Interviewer: What chemical problem does this site pose?

Designer: The target, a protein-tyrosine-phosphatase from notothenioid fish, or perhaps one domain of it, presents a strand beside a helix. A binder has to accommodate backbone hydrogen-bonding groups, hydrophobic side chains and charges, all close together. Every structure and binding verdict here is computed, not measured.

Interviewer: The target sequence is: MLQLCQVTRSLFISNCRSACSEELLQRENITFVINVSKKQPFPADVQRWQTLRIPVYDDPNEDLLSHFDRSADSIQQEALRGGRSLVYCKNGRSRSATICIAYLMKHREMKLFEAKLVRNI

The starting nanobody, numbered sequentially like the target, is: DVQLVESGGGLVQPGGSLRLSCAASGRTDPSADMGWFRQAPGKAREFVVAIDDKGMTRDAVSLEGRFTISRDNAKNTVYLQINSLRPEDTAVYYCASTAGRLSVITDLEKDYDYWGQGTLVTVSS

How do they meet?

Designer: The binder's CDR2 loop runs along target residues T51 to R53. The target's helical R70 forms salt bridges with binder D33 and D52 and also contacts CDR3.

Interviewer: Is the design with D52N in CDR2 and R101Y in CDR3 a stronger binder than the start?

Designer: No, it is predicted to be far weaker. Binder D52 pairs with target R70, while binder R101 rests against it despite their like charges. With both replaced, no reliable pose emerges. Losing the salt bridge may be responsible, but the mutations come together.

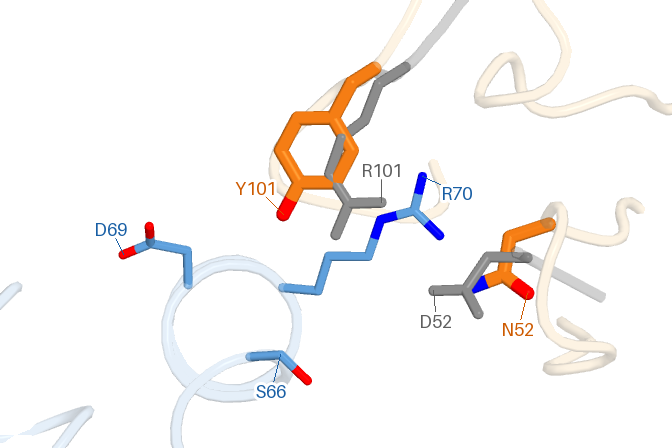
D52N and R101Y near target S66, D69 and R70, with old side chains gray, new ones orange and target residues blue. Dashes in these pictures mark polar contacts in a single prediction; a bond that most other predictions lack is treated as absent in the text.

Interviewer: Characterise the effect of I105V, in CDR3.

Designer: Neutral: predicted binding is essentially unaltered. Isoleucine lies against target R70 and the shorter valine only grazes it, so that contact seems dispensable. The start remains the current lead.

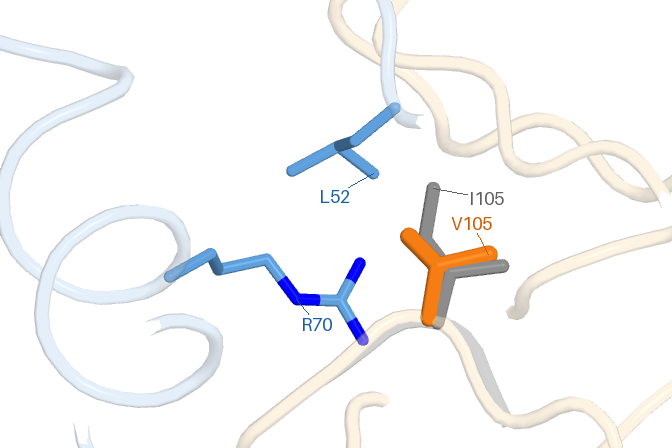
I105V beside target L52 and R70.

Interviewer: Is binding impaired by T57I, in CDR2?

Designer: Not at all; it's predicted to be enhanced, and this becomes the current lead. Both residues make the same backbone hydrogen bond with target R53, so the contacts don't explain the gain.

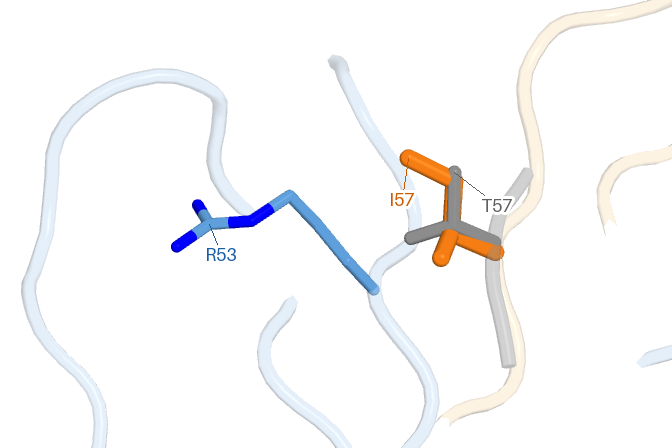
T57I beside target R53.

Interviewer: Describe the change in affinity from D59L, in CDR2.

Designer: Predicted affinity holds steady. Leucine keeps the backbone pairing with target T51 and adds another hydrogen bond to it through the backbone. The acid appears unnecessary, but the current lead stays.

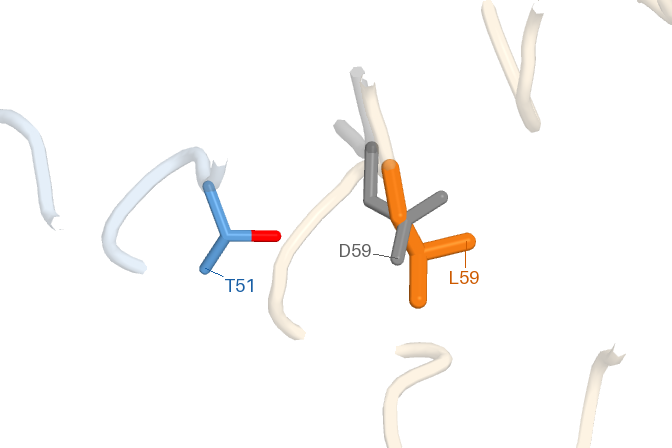
D59L beside target T51.

Interviewer: True or false: with I57F and R58L in CDR2, the design binds less well than the current lead.

Designer: False; it is expected to bind about as well. Phenylalanine keeps the backbone bond to target R53 and also leans on that residue. Leucine trades arginine's hydrogen bond to target Q50, and its proximity to positive R81, for packing against F32, Q50 and L52. Binder I105 loses contact with target R70. Gains and losses may cancel, and neither mutation is kept.

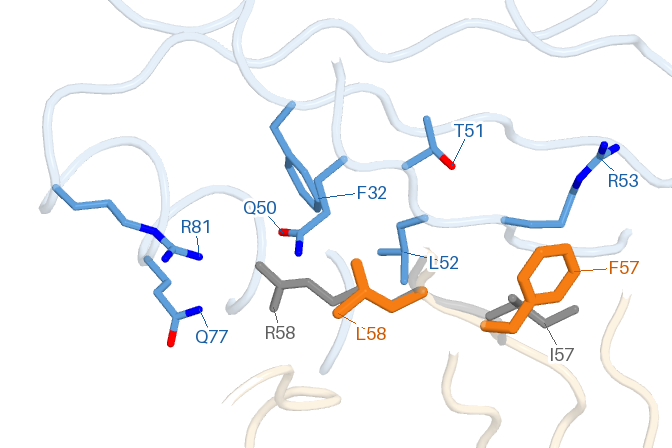
I57F and R58L near target F32, Q50, L52, R53 and R81.

Interviewer: Any binding benefit from S103I, in CDR3?

Designer: None. It's a large predicted liability. Isoleucine sits against target D73 as serine does, but binder D107 loses its hydrogen bond to target Q50. A bulky hydrophobic group beside an acid may unsettle the loop.

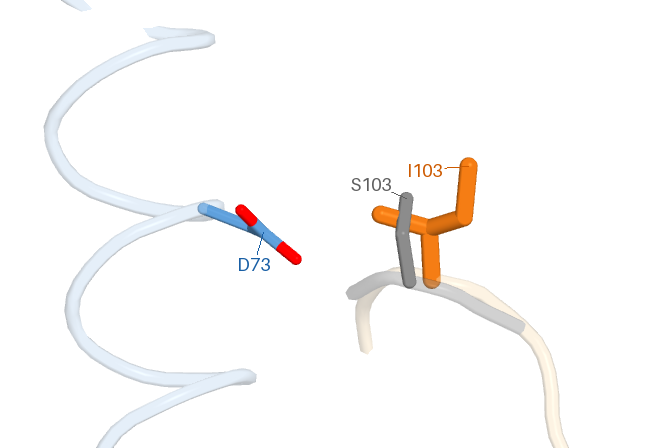
S103I beside target D73.

Interviewer: Is the D52Q design a stronger binder than the current lead?

Designer: No, far weaker by prediction, with no dependable pose. Glutamine can hydrogen-bond but lacks aspartate's charge, which suggests that the salt bridge to target R70 matters.

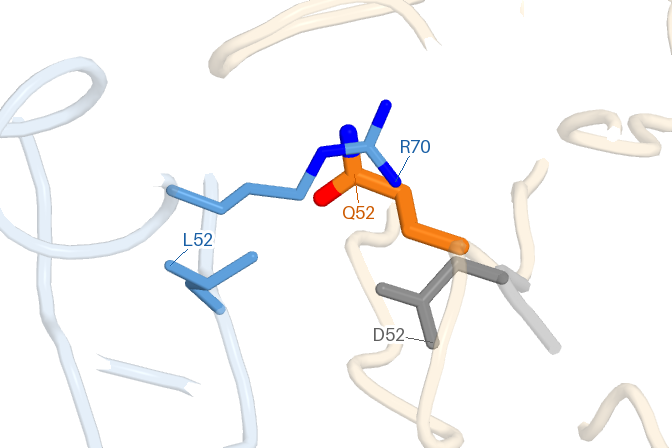
D52Q laid onto the earlier design's pose, near target L52 and R70.

Interviewer: What is the effect of V104K, in CDR3?

Designer: Strongly unfavourable: modelled binding suffers. The backbone bond to target R70 survives, but valine's packing against D73 and S74 goes. Binder M56 picks up target S71, while binder D59 and D107 lose their hydrogen bonds to target T51 and Q50. A long, charged side chain seems to fit poorly here, even near an acid.

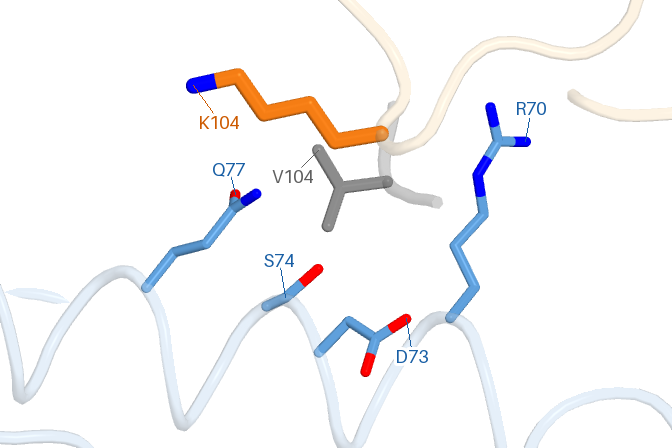
V104K beside target R70, D73, S74 and Q77.

Interviewer: Does D33Q, in CDR1, impair binding?

Designer: Yes, severely, the prediction says. It removes the other salt bridge to target R70, and no convincing pose remains. One acid apparently cannot cover for the other.

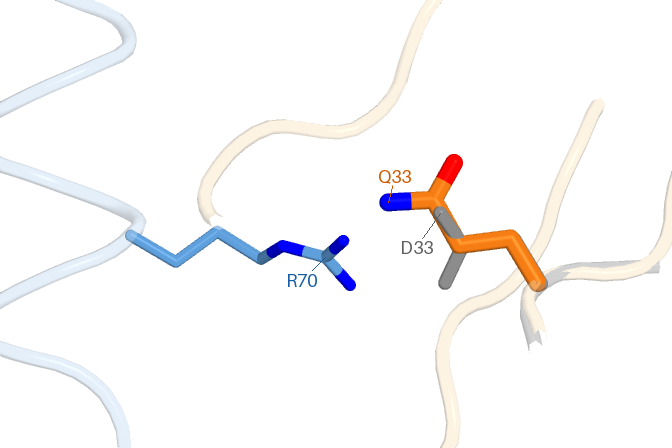
D33Q laid onto the earlier design's pose, near target R70.

Interviewer: How does affinity change with I57L in CDR2 and L102Y in CDR3?

Designer: Predicted affinity falls sharply. In the current lead, these positions use their backbones to hydrogen-bond to target R53 and R70, respectively. Neither new residue holds a lasting contact, the pose shifts, and the bonds from binder R58 and D59 to target Q50 and T51 disappear. Either mutation, or both, could be responsible.

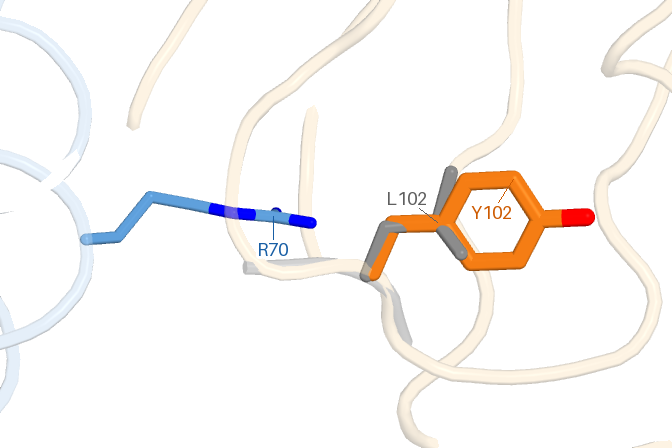
L102Y near target R70.

Interviewer: True or false: with M56Q in CDR2, the design no longer binds as well.

Designer: True, it is predicted to bind far less well. Methionine nestles among target L52, I54, H67 and R70, spanning strand and helix. Glutamine is similar in length but polar, and yields no trustworthy pose, so this spot probably needs a hydrophobic side chain.

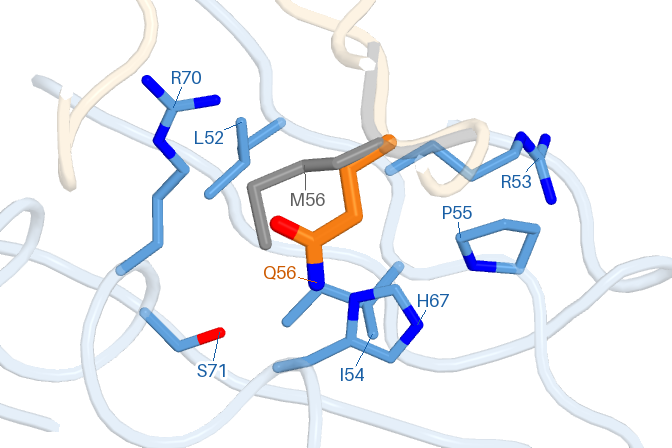
M56Q laid onto the earlier design's pose, among target L52, I54, H67 and R70.

Interviewer: Is there any benefit from S103G?

Designer: None. It's a predicted liability, though milder than isoleucine. Serine rests on target D73, whereas glycine only brushes D73 and R70. Together, the two designs suggest that a small polar side chain fits best.

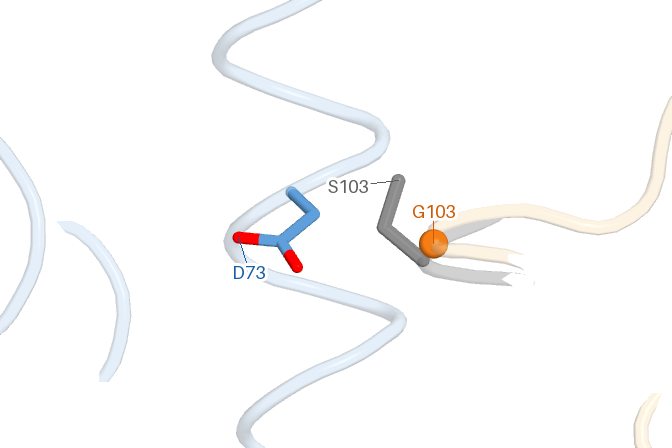
S103G beside target D73.

Interviewer: Does D52T bind more strongly than the current lead?

Designer: No, the computed binding is far weaker. Threonine's hydroxyl cannot form the salt bridge to target R70, and no credible pose appears. All three neutral replacements share that result, which points to the charge.

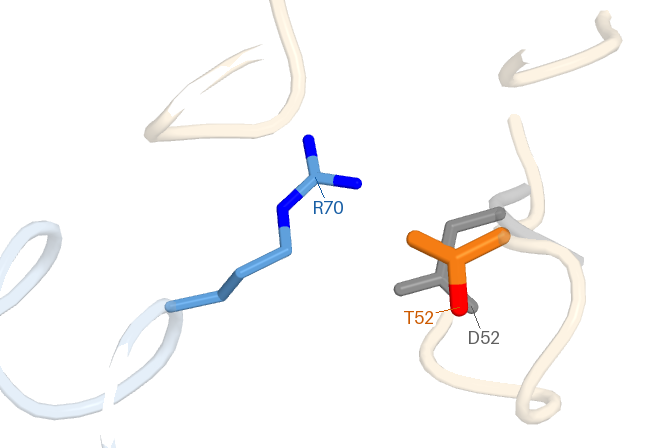
D52T near target R70.

Interviewer: Characterise the effect of K54I, in CDR2.

Designer: Favourable: predicted binding improves, and this becomes the current lead. Lysine touches target S66, while isoleucine packs against both S66 and H67. The extra packing may help, as may removing a positive charge from the neighbourhood of target R70.

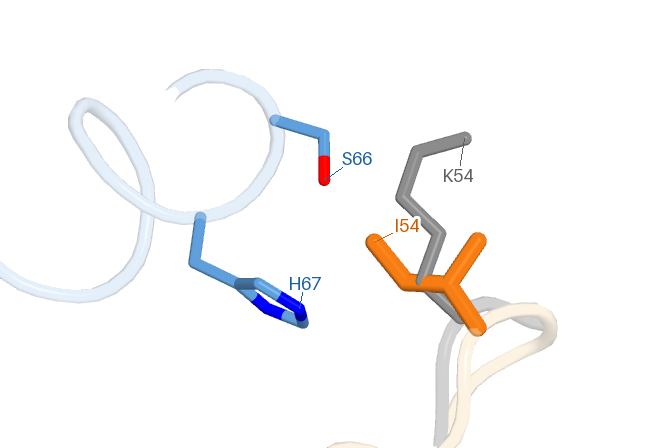
K54I beside target S66 and H67.

Interviewer: Is binding impaired by I105L?

Designer: Yes, impaired in the model. Both isomers lie against target R70, so the contacts offer no explanation. Since valine is tolerated, branching next to the backbone may suit this part of the loop.

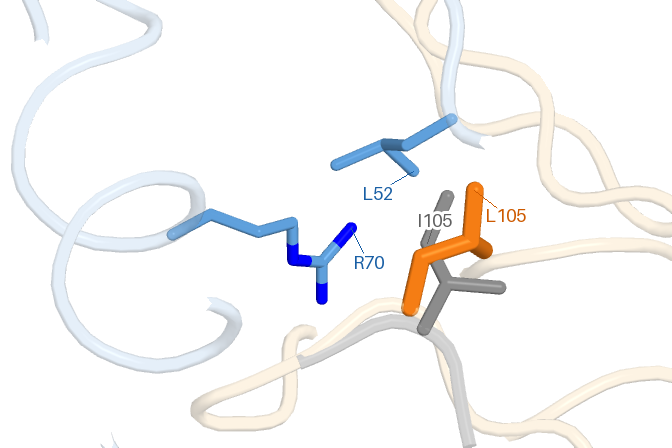
I105L beside target L52 and R70.

Interviewer: Describe the change in affinity from D59G in CDR2 with D107S in CDR3.

Designer: Predicted affinity rises, and both enter the current lead. Glycine keeps the backbone pairing with target T51 and adds a second hydrogen bond. Serine only skims target Q50, giving up aspartate's hydrogen bond there and its salt bridge with R81. Binder R58 no longer sits near that like-charged target arginine, and binder I105 leaves target R70. Leucine at 59 adds such a bond without a gain, so the cause is unclear, and neither mutation can take the credit alone.

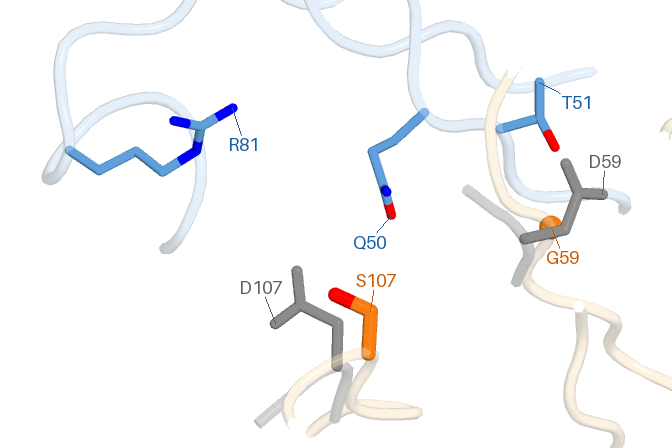
D59G and D107S near target Q50, T51 and R81.

Interviewer: True or false: with V104P, the design binds less well than the current lead.

Designer: True, it is expected to bind less well. Proline keeps valine's packing on target D73 and S74 and reaches Q77, but the backbone bond to R70 is lost, perhaps because the ring constrains the loop. New hydrogen bonds from binder R58 to target Q77 and binder S103 to target D73, plus renewed I105 packing, apparently don't compensate.

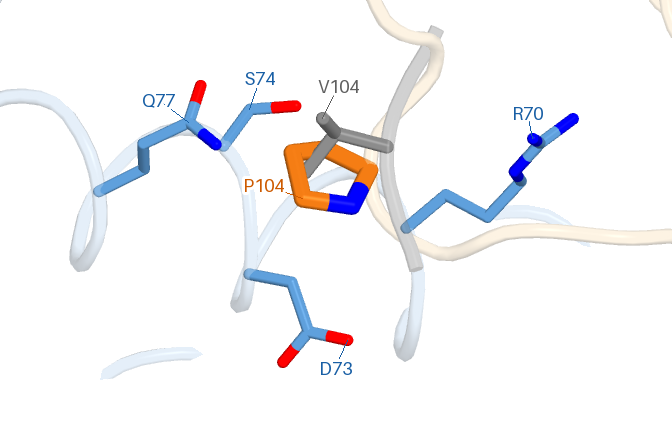
V104P beside target R70, D73, S74 and Q77.

Interviewer: Which design is best overall?

Designer: The one carrying K54I, T57I, D59G and D107S. It is predicted to bind far better than the start, with a confidently modelled interface. Its sequence is: DVQLVESGGGLVQPGGSLRLSCAASGRTDPSADMGWFRQAPGKAREFVVAIDDIGMIRGAVSLEGRFTISRDNAKNTVYLQINSLRPEDTAVYYCASTAGRLSVITSLEKDYDYWGQGTLVTVSS

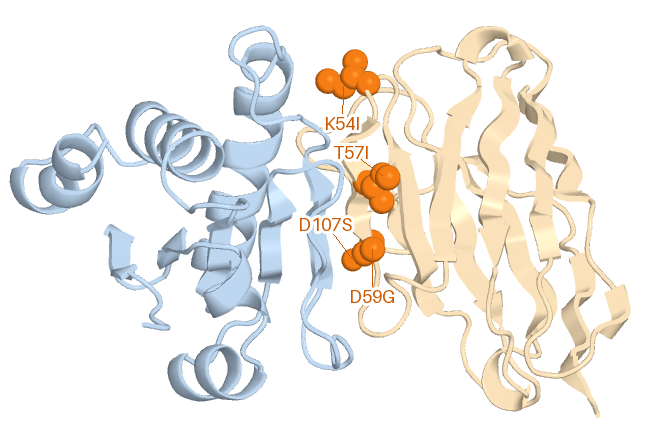
The final complex, with the target pale blue, the binder pale orange and side chains that differ from the start as orange spheres.

Interviewer: What does this target want from a binder?

Designer: The predictions favour surrounding target R70 with acids at binder positions 33 and 52 and backbone hydrogen bonds from 102 and 104. They favour hydrophobic side chains in CDR2: methionine at 56 between strand and helix, and isoleucine at 54 against target S66 and H67. Binder positions 57 and 59 pair with the target strand through their backbones, with isoleucine preferred at 57, and glycine at 59 alongside serine at 107. In CDR3, they prefer a small serine at 103, compact valine at 104, and isoleucine or valine at 105.

They argue against neutralising either acid that holds target R70, making binder position 56 polar, putting isoleucine or glycine at 103, lysine or proline at 104, or leucine at 105.